Binding the Activator of Hsp90 ATPase 1 family protein with an antibody Fv

An arginine stood out on one strand of this site, two places along from a glutamate, presenting opposite charges to an approaching binder. The target was an Activator of Hsp90 ATPase 1 family protein from Pseudomonadota, possibly a single domain of it. Nothing was measured: all structures and effects on binding came from computation.

Target sequence: MTALYDGLQFKTPLEAQWAAFFDLAGWEWRVNPSPVGDWSPDLRVSFPCGHTECSGSHTLLVSVLPISNVEDFGTHPALSYSYSVPGTKADAGAVFGSSPTVTRWEMAHGAGGGLDDVTYWVENASALWTKAATLVS

Starting Fv: VH: EVQLVESGGGLVQPGGSLRLSCAASGYTFIIGMIHWVRQAPGKGLEWIGGIRVYTGNTIFSPKFKGRFTISADTSKNTAYLQMNSLRAEDTAVYYCARNYGRSRLAYWGQGTLVTVSS VL: DIQMTQSPSSLSASVGDRVTITCRASSSDDDDYFHWYQQKPGKAPKLLIYSASNLASGVPSRFSGSRSGTDFTLTISSLQPEDFATYYCQQDEFFPSPATFGQGTKVEIK

In silico complex, binder last:
Amino acid sequence: MTALYDGLQFKTPLEAQWAAFFDLAGWEWRVNPSPVGDWSPDLRVSFPCGHTECSGSHTLLVSVLPISNVEDFGTHPALSYSYSVPGTKADAGAVFGSSPTVTRWEMAHGAGGGLDDVTYWVENASALWTKAATLVS
Amino acid sequence: EVQLVESGGGLVQPGGSLRLSCAASGYTFIIGMIHWVRQAPGKGLEWIGGIRVYTGNTIFSPKFKGRFTISADTSKNTAYLQMNSLRAEDTAVYYCARNYGRSRLAYWGQGTLVTVSS
Amino acid sequence: DIQMTQSPSSLSASVGDRVTITCRASSSDDDDYFHWYQQKPGKAPKLLIYSASNLASGVPSRFSGSRSGTDFTLTISSLQPEDFATYYCQQDEFFPSPATFGQGTKVEIK
């Protein structure tokens, strides 16, 4: 089932809700980025980073999946792209599930890096997620 | 229908300040961004910057950072361009525009003229 | 920081002519976020083509856009009197990068 948000027809209501969430969180997003090998991401997103070691932002290539537990992402192709995505400017591939707590990627930021999720980067993510649902038709 | 209406333009002396308004209607104002673009007489289009309305976060062309600021008032569905230390070369028609779909500048206002002269 | 080089700067053509305007980007990006705008004298710009080749709502089918590598083309298949205007290309690279416009092409009807 498709959904409409901000003049775009998304493949699923979940993808549209993520786009609305990004708008509320101040993340930049675009649909249907170019494939990476056999993997076709659903979204490209960027968010600010204030660390002196970063270039002001991070970019992810994202697959949106109707999954409600982080452990169920398995070996999704997006997760084979940690710390870089060859041939792109993205910092990582990421999987975004049914809520901000069901997200995963691995990238460098600041003087270090490691596993990340949306809740480390977005204050009040749960409240924004609920609000995002109201903006999708 | 989406409408953007600029106001606040006029004649101002060099070194002066002016605040432009962009009143928005016909859509949910907190969705997306408002951008400002200017056009000097007989010249091309020049992007100034934008504001993500919900968060208040701004981005600027490096040329304008420091002299111009952008803000928004969600209670009035209005974005603002504050211009300080104005110079003759700032004489232009100033437009606001809204992103929609795949375009940063999908809907435009009619523009408001700012003339900076002594 | 993508620079858009638009050509020609002006042209004159007759009603019914096929008109072609080009923009060259200084580098390629991952997406087709390149747009064309039409501006008539005394009016605001109007989005004409988005994402290189998609017509904006209400735009006549005589307008088309295409991409080959870093070259972007706007074509008017049969020029009409109301097409007298200046045309701008614009790259809209992924945020937070600045948007940049081509220099414009003024189309004059003979």

Numbering ran sequentially along each chain, not by an antibody scheme. The arginine was target R30 and the glutamate target E28. The starting light chain lay across these and target R44, while the heavy chain reached the target's D6 loop and the helical residues D23, L24, L128 and K131.

Round 1. Light Y33A/F94Q/F95Y was predicted to diminish binding sharply, and was dropped. Light Y33 had rested on target R30, light F95 on target E28, and light F94 across the target's E28–R30 and R44–S46 strands. The variant could not be placed reliably. Losing rings at 33 and 94 plausibly cost surface contact, but no swap was tested alone.

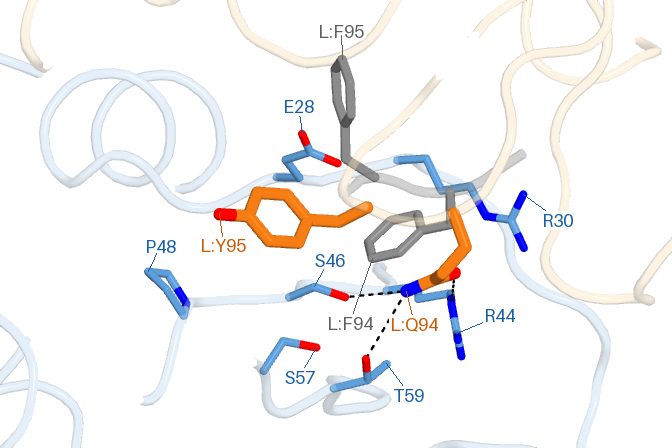
Light F94Q/F95Y near target E28, R30, R44 and S46, with old side chains gray, new ones orange and target residues blue. The close-ups each come from a single predicted structure, whose polar contacts are dashed; the description keeps to bonds found in a majority of the models.

Round 2. With heavy I31V/Y100V and light F94L, predicted binding was far weaker, and the position of the Fv became uncertain. Heavy I31 had touched target Y5 and D6, and heavy Y100 target D6 and G7. All the swaps kept hydrophobic character while shrinking the side chain, so size or shape may have mattered.

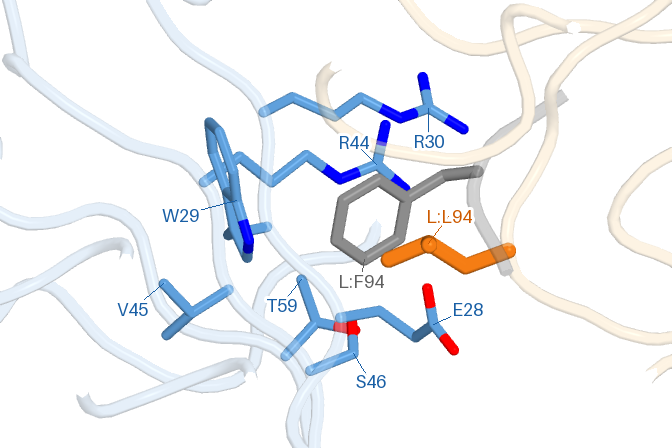
Light F94L beside target E28, W29, R30, R44, V45 and S46.

Round 3. Light Y33F/D92T was predicted to bind much worse, with no dependable arrangement of the complex. Both original residues had met target R30, light Y33 by packing and light D92 by a salt bridge and a backbone hydrogen bond. Neutral threonine could not replace that salt bridge, though the missing tyrosine hydroxyl might also have counted.

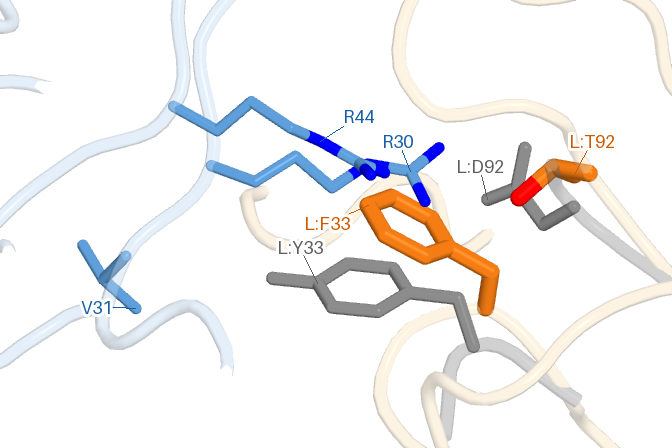
Light Y33F/D92T, laid onto the earlier design's pose, near target R30, V31 and R44.

Round 4. Heavy M33Y, in CDR-H1, reduced predicted binding. Methionine had only grazed target E28, whereas tyrosine packed against it and hydrogen-bonded to it. Heavy R52 also gained bonds to the target backbone. However, hydrogen bonds from heavy N99 to target D6 and from light E93 to target R30 disappeared, perhaps outweighing the gains. The starting design remained the running best.

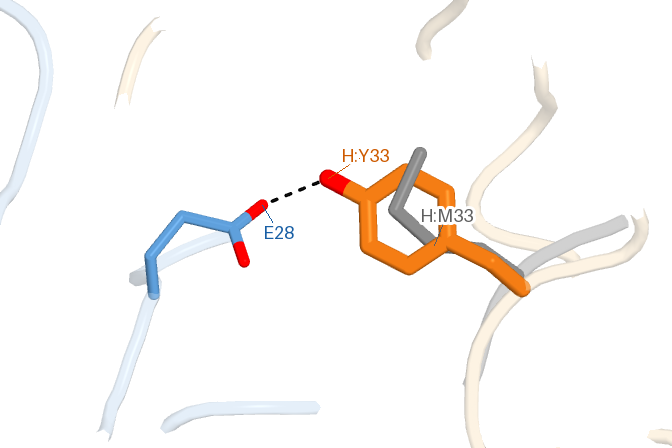
Heavy M33Y beside target E28.

Round 5. Heavy Y54N with light Y33F/F95R was predicted to destabilize the complex severely. Heavy Y54 had covered target L24, L128 and K131, a largely hydrophobic patch that small, polar asparagine would be expected to fill poorly. Light F95R also replaced the ring against target E28. Without a trustworthy structure, the blame could not be divided.

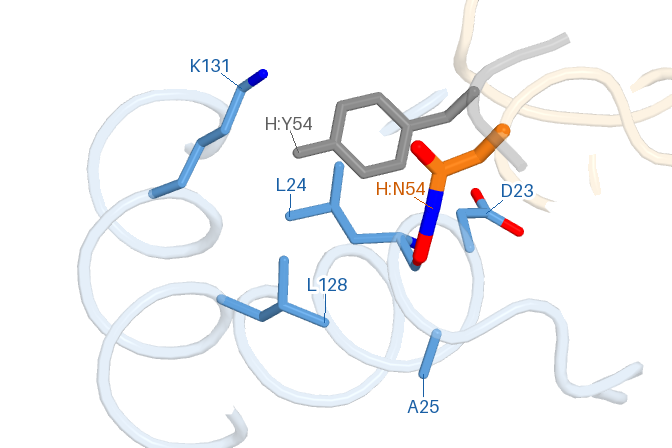
Heavy Y54N near target D23, L24, L128 and K131.

Round 6. Predicted binding fell steeply with heavy R52Y and light D30N/Y33M, and no convincing complex emerged. Heavy R52 had formed salt bridges with target D23 and E28, and light D30 with target R44. Removing both charges, along with the ring against target R30, probably left the Fv poorly matched to this charged surface.

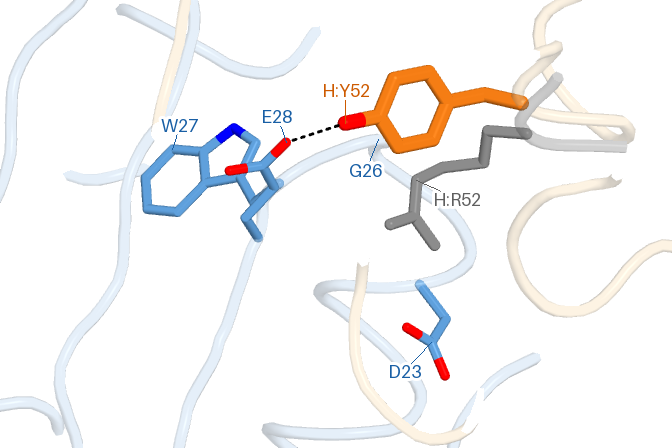
Heavy R52Y near target D23, G26, W27 and E28.

Round 7. Light Y33Q/F94Y/F95Q made predicted binding far weaker. Glutamines replaced the rings against target R30 and E28, and light 94 gained a hydroxyl where phenylalanine had spanned the target's strands. The resulting placement was too doubtful to interpret. Every variant altering light F94 had now fared badly, though always with other swaps present.

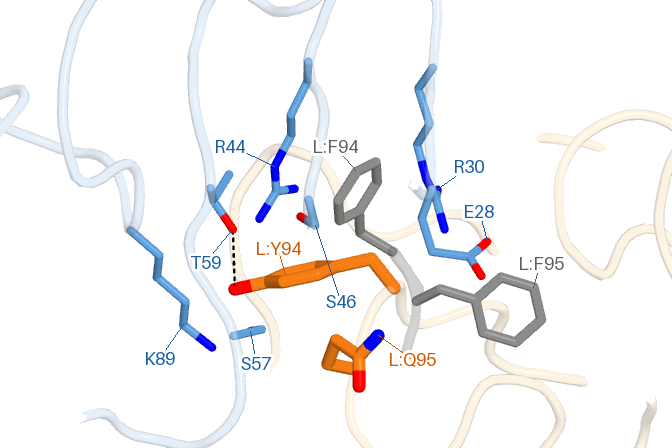
Light F94Y/F95Q near target E28, R30, R44 and S46.

Round 8. Light Y33E, in CDR-L1, was predicted to boost binding and became the running best. Glutamate lay against target R30, as tyrosine had. No salt bridge appeared there, but its negative charge plausibly suited the nearby arginines. The loop's other contacts shifted: light D29 paired with target K89, light D31 gained contacts with target R30 and R44, and light D30 let go of target S34 and R44.

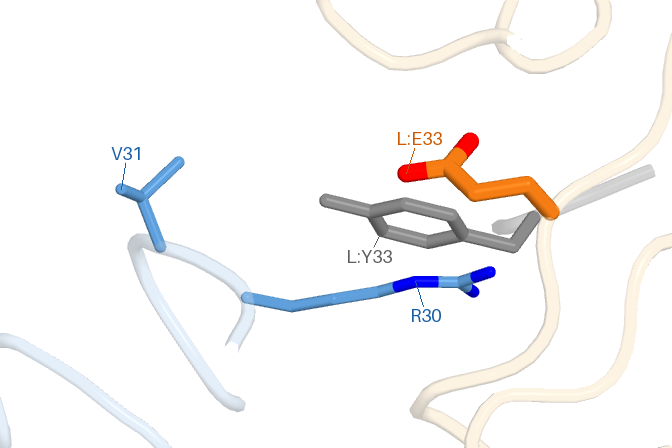
Light Y33E beside target R30 and V31.

Round 9. Heavy T28S/R98G was predicted to bind far worse, leaving the Fv without a settled position. Heavy T28 had merely brushed target L135, whereas heavy R98 had made a salt bridge with target D6. That made R98G the likelier cause, since glycine both removed the charge and could have loosened CDR-H3.

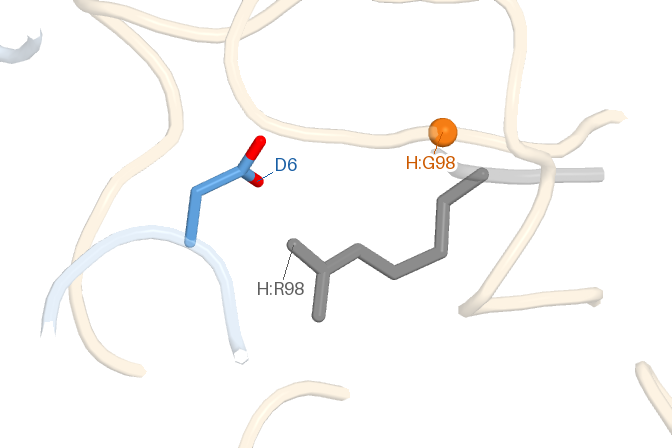
Heavy R98G near target D6.

Round 10. Predicted binding was reduced by heavy R102G, which was not kept. This CDR-H3 arginine had hydrogen-bonded to the backbone of target V31; glycine came only into faint contact with target D6 and R30. Light F95 gained packing with target F47 and P48, but heavy I31 lost target L135 and heavy N99 its bond to target D6. The long side chain seemed to help seat the heavy chain.

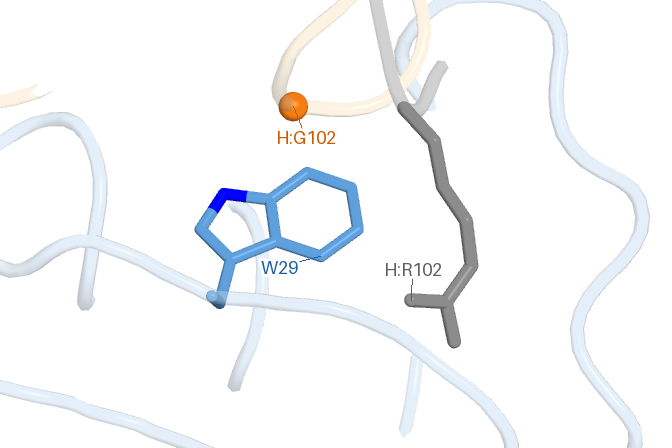
Heavy R102G near target W29, with the old binder laid onto the new pose.

Round 11. Heavy G32D/R98Y was predicted to destabilize the complex greatly, and its geometry could not be trusted. Heavy G32 had lain just within reach of target D23, so aspartate risked crowding and repulsion there. As in round 9, heavy 98 also lost the charge that had paired with target D6.

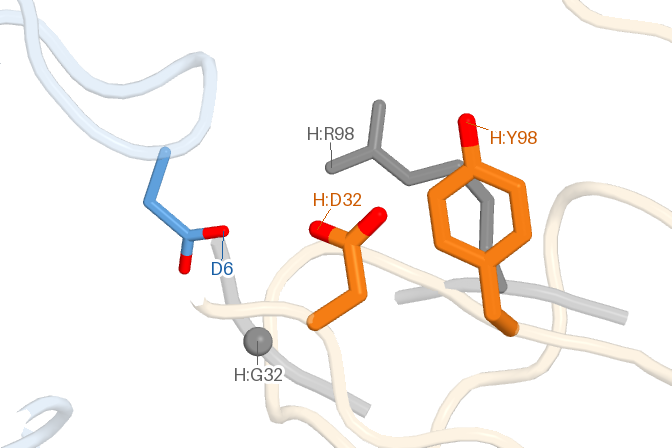
Heavy G32D/R98Y near target D6.

Round 12. With heavy I31V and light F95Y/S97A, predicted binding was improved, giving a new running best. Heavy V31 kept isoleucine's contacts with target Y5, D6 and L135, and light Y95 kept phenylalanine's with target E28, S46 and S57. Light 97 lost its hydrogen bond to target E28, and light D92 its bonds to target R30. These contacts did not explain the gain.

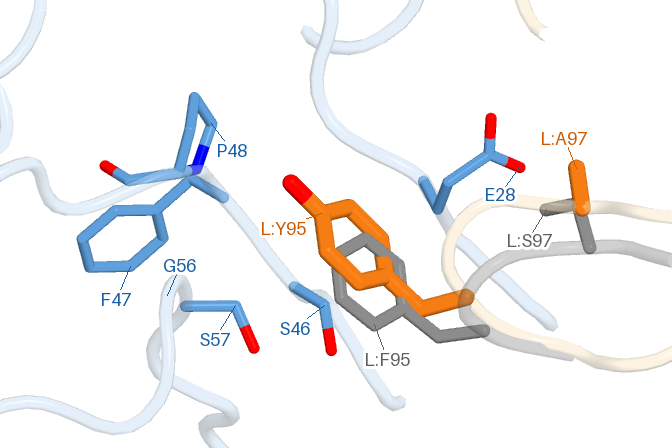
Light F95Y/S97A near target E28, S46, P48 and S57.

Round 13. Heavy R104Y made predicted binding much weaker and was set aside. The arginine had formed a salt bridge with target E28, despite sitting near the like charge of target R30; tyrosine made no lasting contact. Light D92 regained its salt bridge to target R30, but heavy N99 and G101 lost their hydrogen bonds to target D6, suggesting that CDR-H3 had lost its hold.

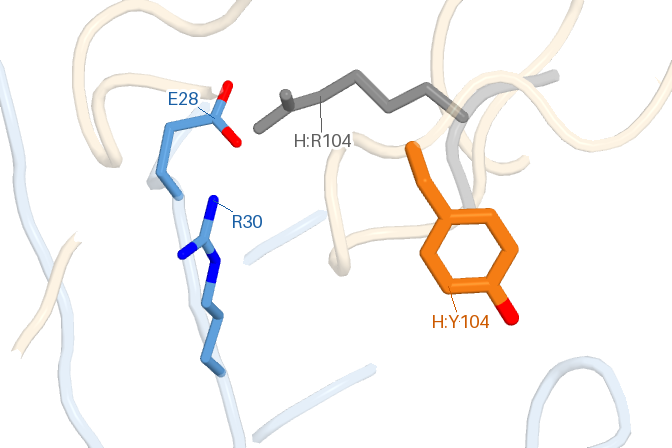
Heavy R104Y near target E28 and R30.

Round 14. Heavy M33Y/Y100V was predicted to bind better and was carried forward. Heavy Y33 again packed against target E28 and hydrogen-bonded to it, while the smaller heavy V100 met target G7 and L8 instead of D6 and G7. Heavy I30 reached target L135 and heavy R104 moved away from target R30, though heavy N99 lost its bond to target D6. The reversal from round 4 could have come from Y100V or from the swaps accepted in between.

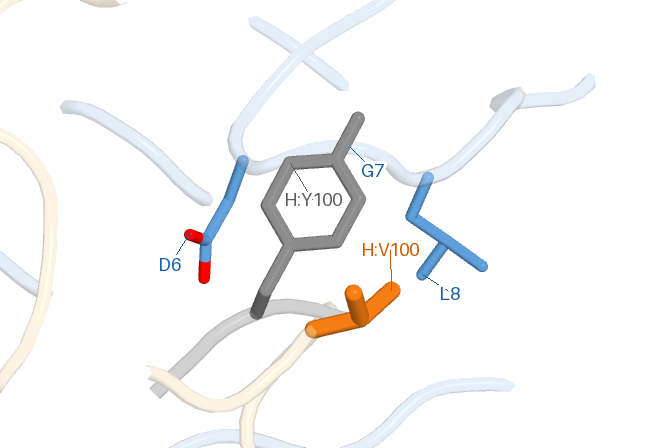
Heavy Y100V beside target D6, G7 and L8.

Round 15. Heavy R104Y with light E93V/A97P left predicted binding essentially unchanged, so the running best stood. Light P97 sat more closely against target E28 than alanine had, and light 93 still only skimmed target R30. Heavy R104 had no consistent target contact by this stage, which may explain why replacing it was tolerated here but not in round 13.

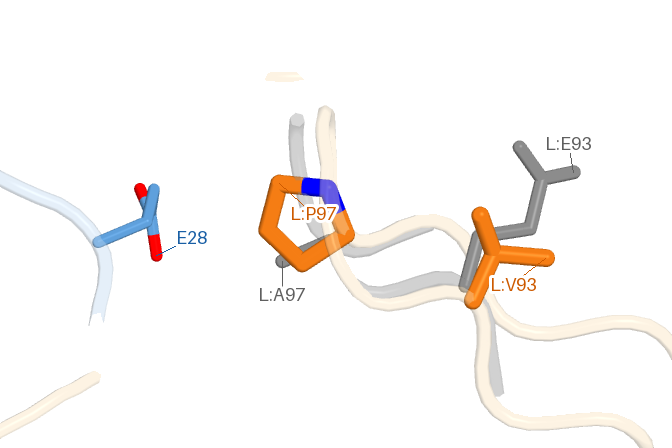
Light A97P/E93V near target E28.

Round 16. Heavy R104Y with light A97P/P98S was predicted to stabilize the complex and became the running best. Light P97 again lay against target E28, and heavy R52 gained a hydrogen bond to the backbone of target G26. Neither heavy 104 nor light 98 held onto the target. The advantage over round 15 lay in keeping light E93, adding P98S, or both; moving the proline may have reshaped CDR-L3.

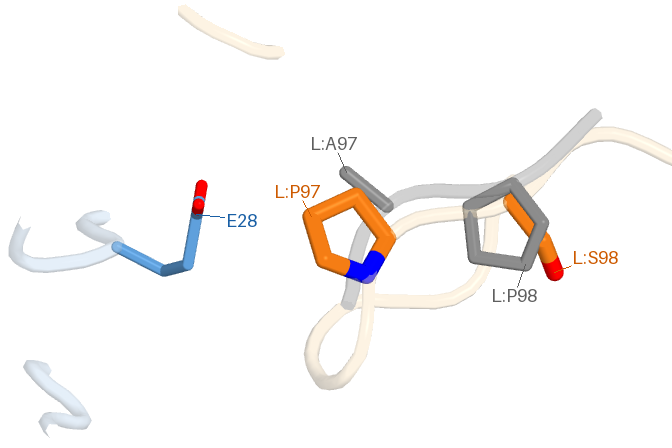
Light A97P/P98S near target E28.

Round 17. Heavy Y54E, in CDR-H2, was predicted to diminish binding and was rejected. Glutamate still touched target L24 and hydrogen-bonded to target Y5, but it lost tyrosine's contacts with target L128 and K131 and brought a negative charge beside target D23. Heavy R52 lost its salt bridge to that aspartate, and new ones from heavy R102 to target D6 and D23 evidently did not compensate.

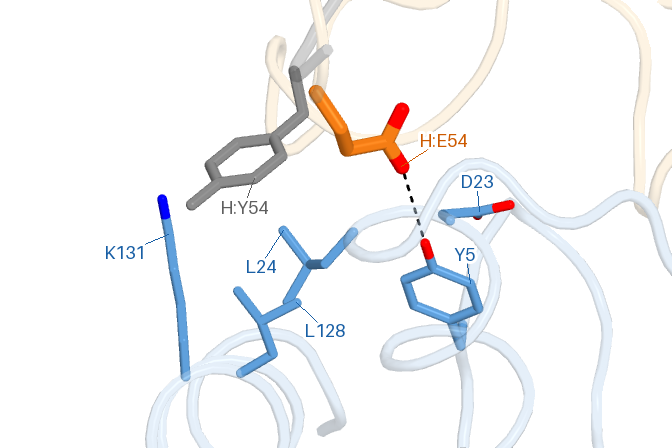
Heavy Y54E near target Y5, D23, L24, L128 and K131.

The best design overall came from round 16. It carried heavy I31V/M33Y/Y100V/R104Y and light Y33E/F95Y/S97P/P98S, had a confidently modelled interface, and was predicted to bind far better than the start.

Final Fv: VH: EVQLVESGGGLVQPGGSLRLSCAASGYTFIVGYIHWVRQAPGKGLEWIGGIRVYTGNTIFSPKFKGRFTISADTSKNTAYLQMNSLRAEDTAVYYCARNVGRSYLAYWGQGTLVTVSS VL: DIQMTQSPSSLSASVGDRVTITCRASSSDDDDEFHWYQQKPGKAPKLLIYSASNLASGVPSRFSGSRSGTDFTLTISSLQPEDFATYYCQQDEFYPPSATFGQGTKVEIK

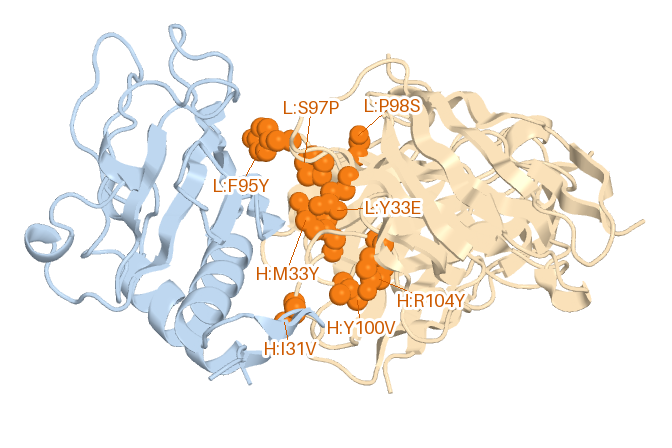
The whole final complex, with the target pale blue, the binder pale orange and side chains that differ from the start as orange spheres.

The predictions favored acidic light-chain residues facing the target's basic ones: light E33 and D92 at R30, light D31 at R44 and light D29 at K89. They favored heavy-chain arginines facing the target's acids: heavy R52 at D23 and E28, heavy R98 at D6, and heavy R102 at E28 and the neighboring strand residues.

Rings supplied much of the modelled packing, with light F94 across the target strands, heavy Y54 on the helical patch, and heavy Y33, light Y95 and light P97 around target E28. Valines sufficed at heavy 31 and 100, by the target's Y5–L8 stretch.

The predictions argued against an acid at heavy 54 or glycine at heavy 102 and, on the weaker evidence of combined swaps, against replacing light F94, light D92, heavy R52 or heavy R98. Tyrosines at heavy 33 and 104 were favored only in combination and on later backgrounds, so neither could be recommended alone.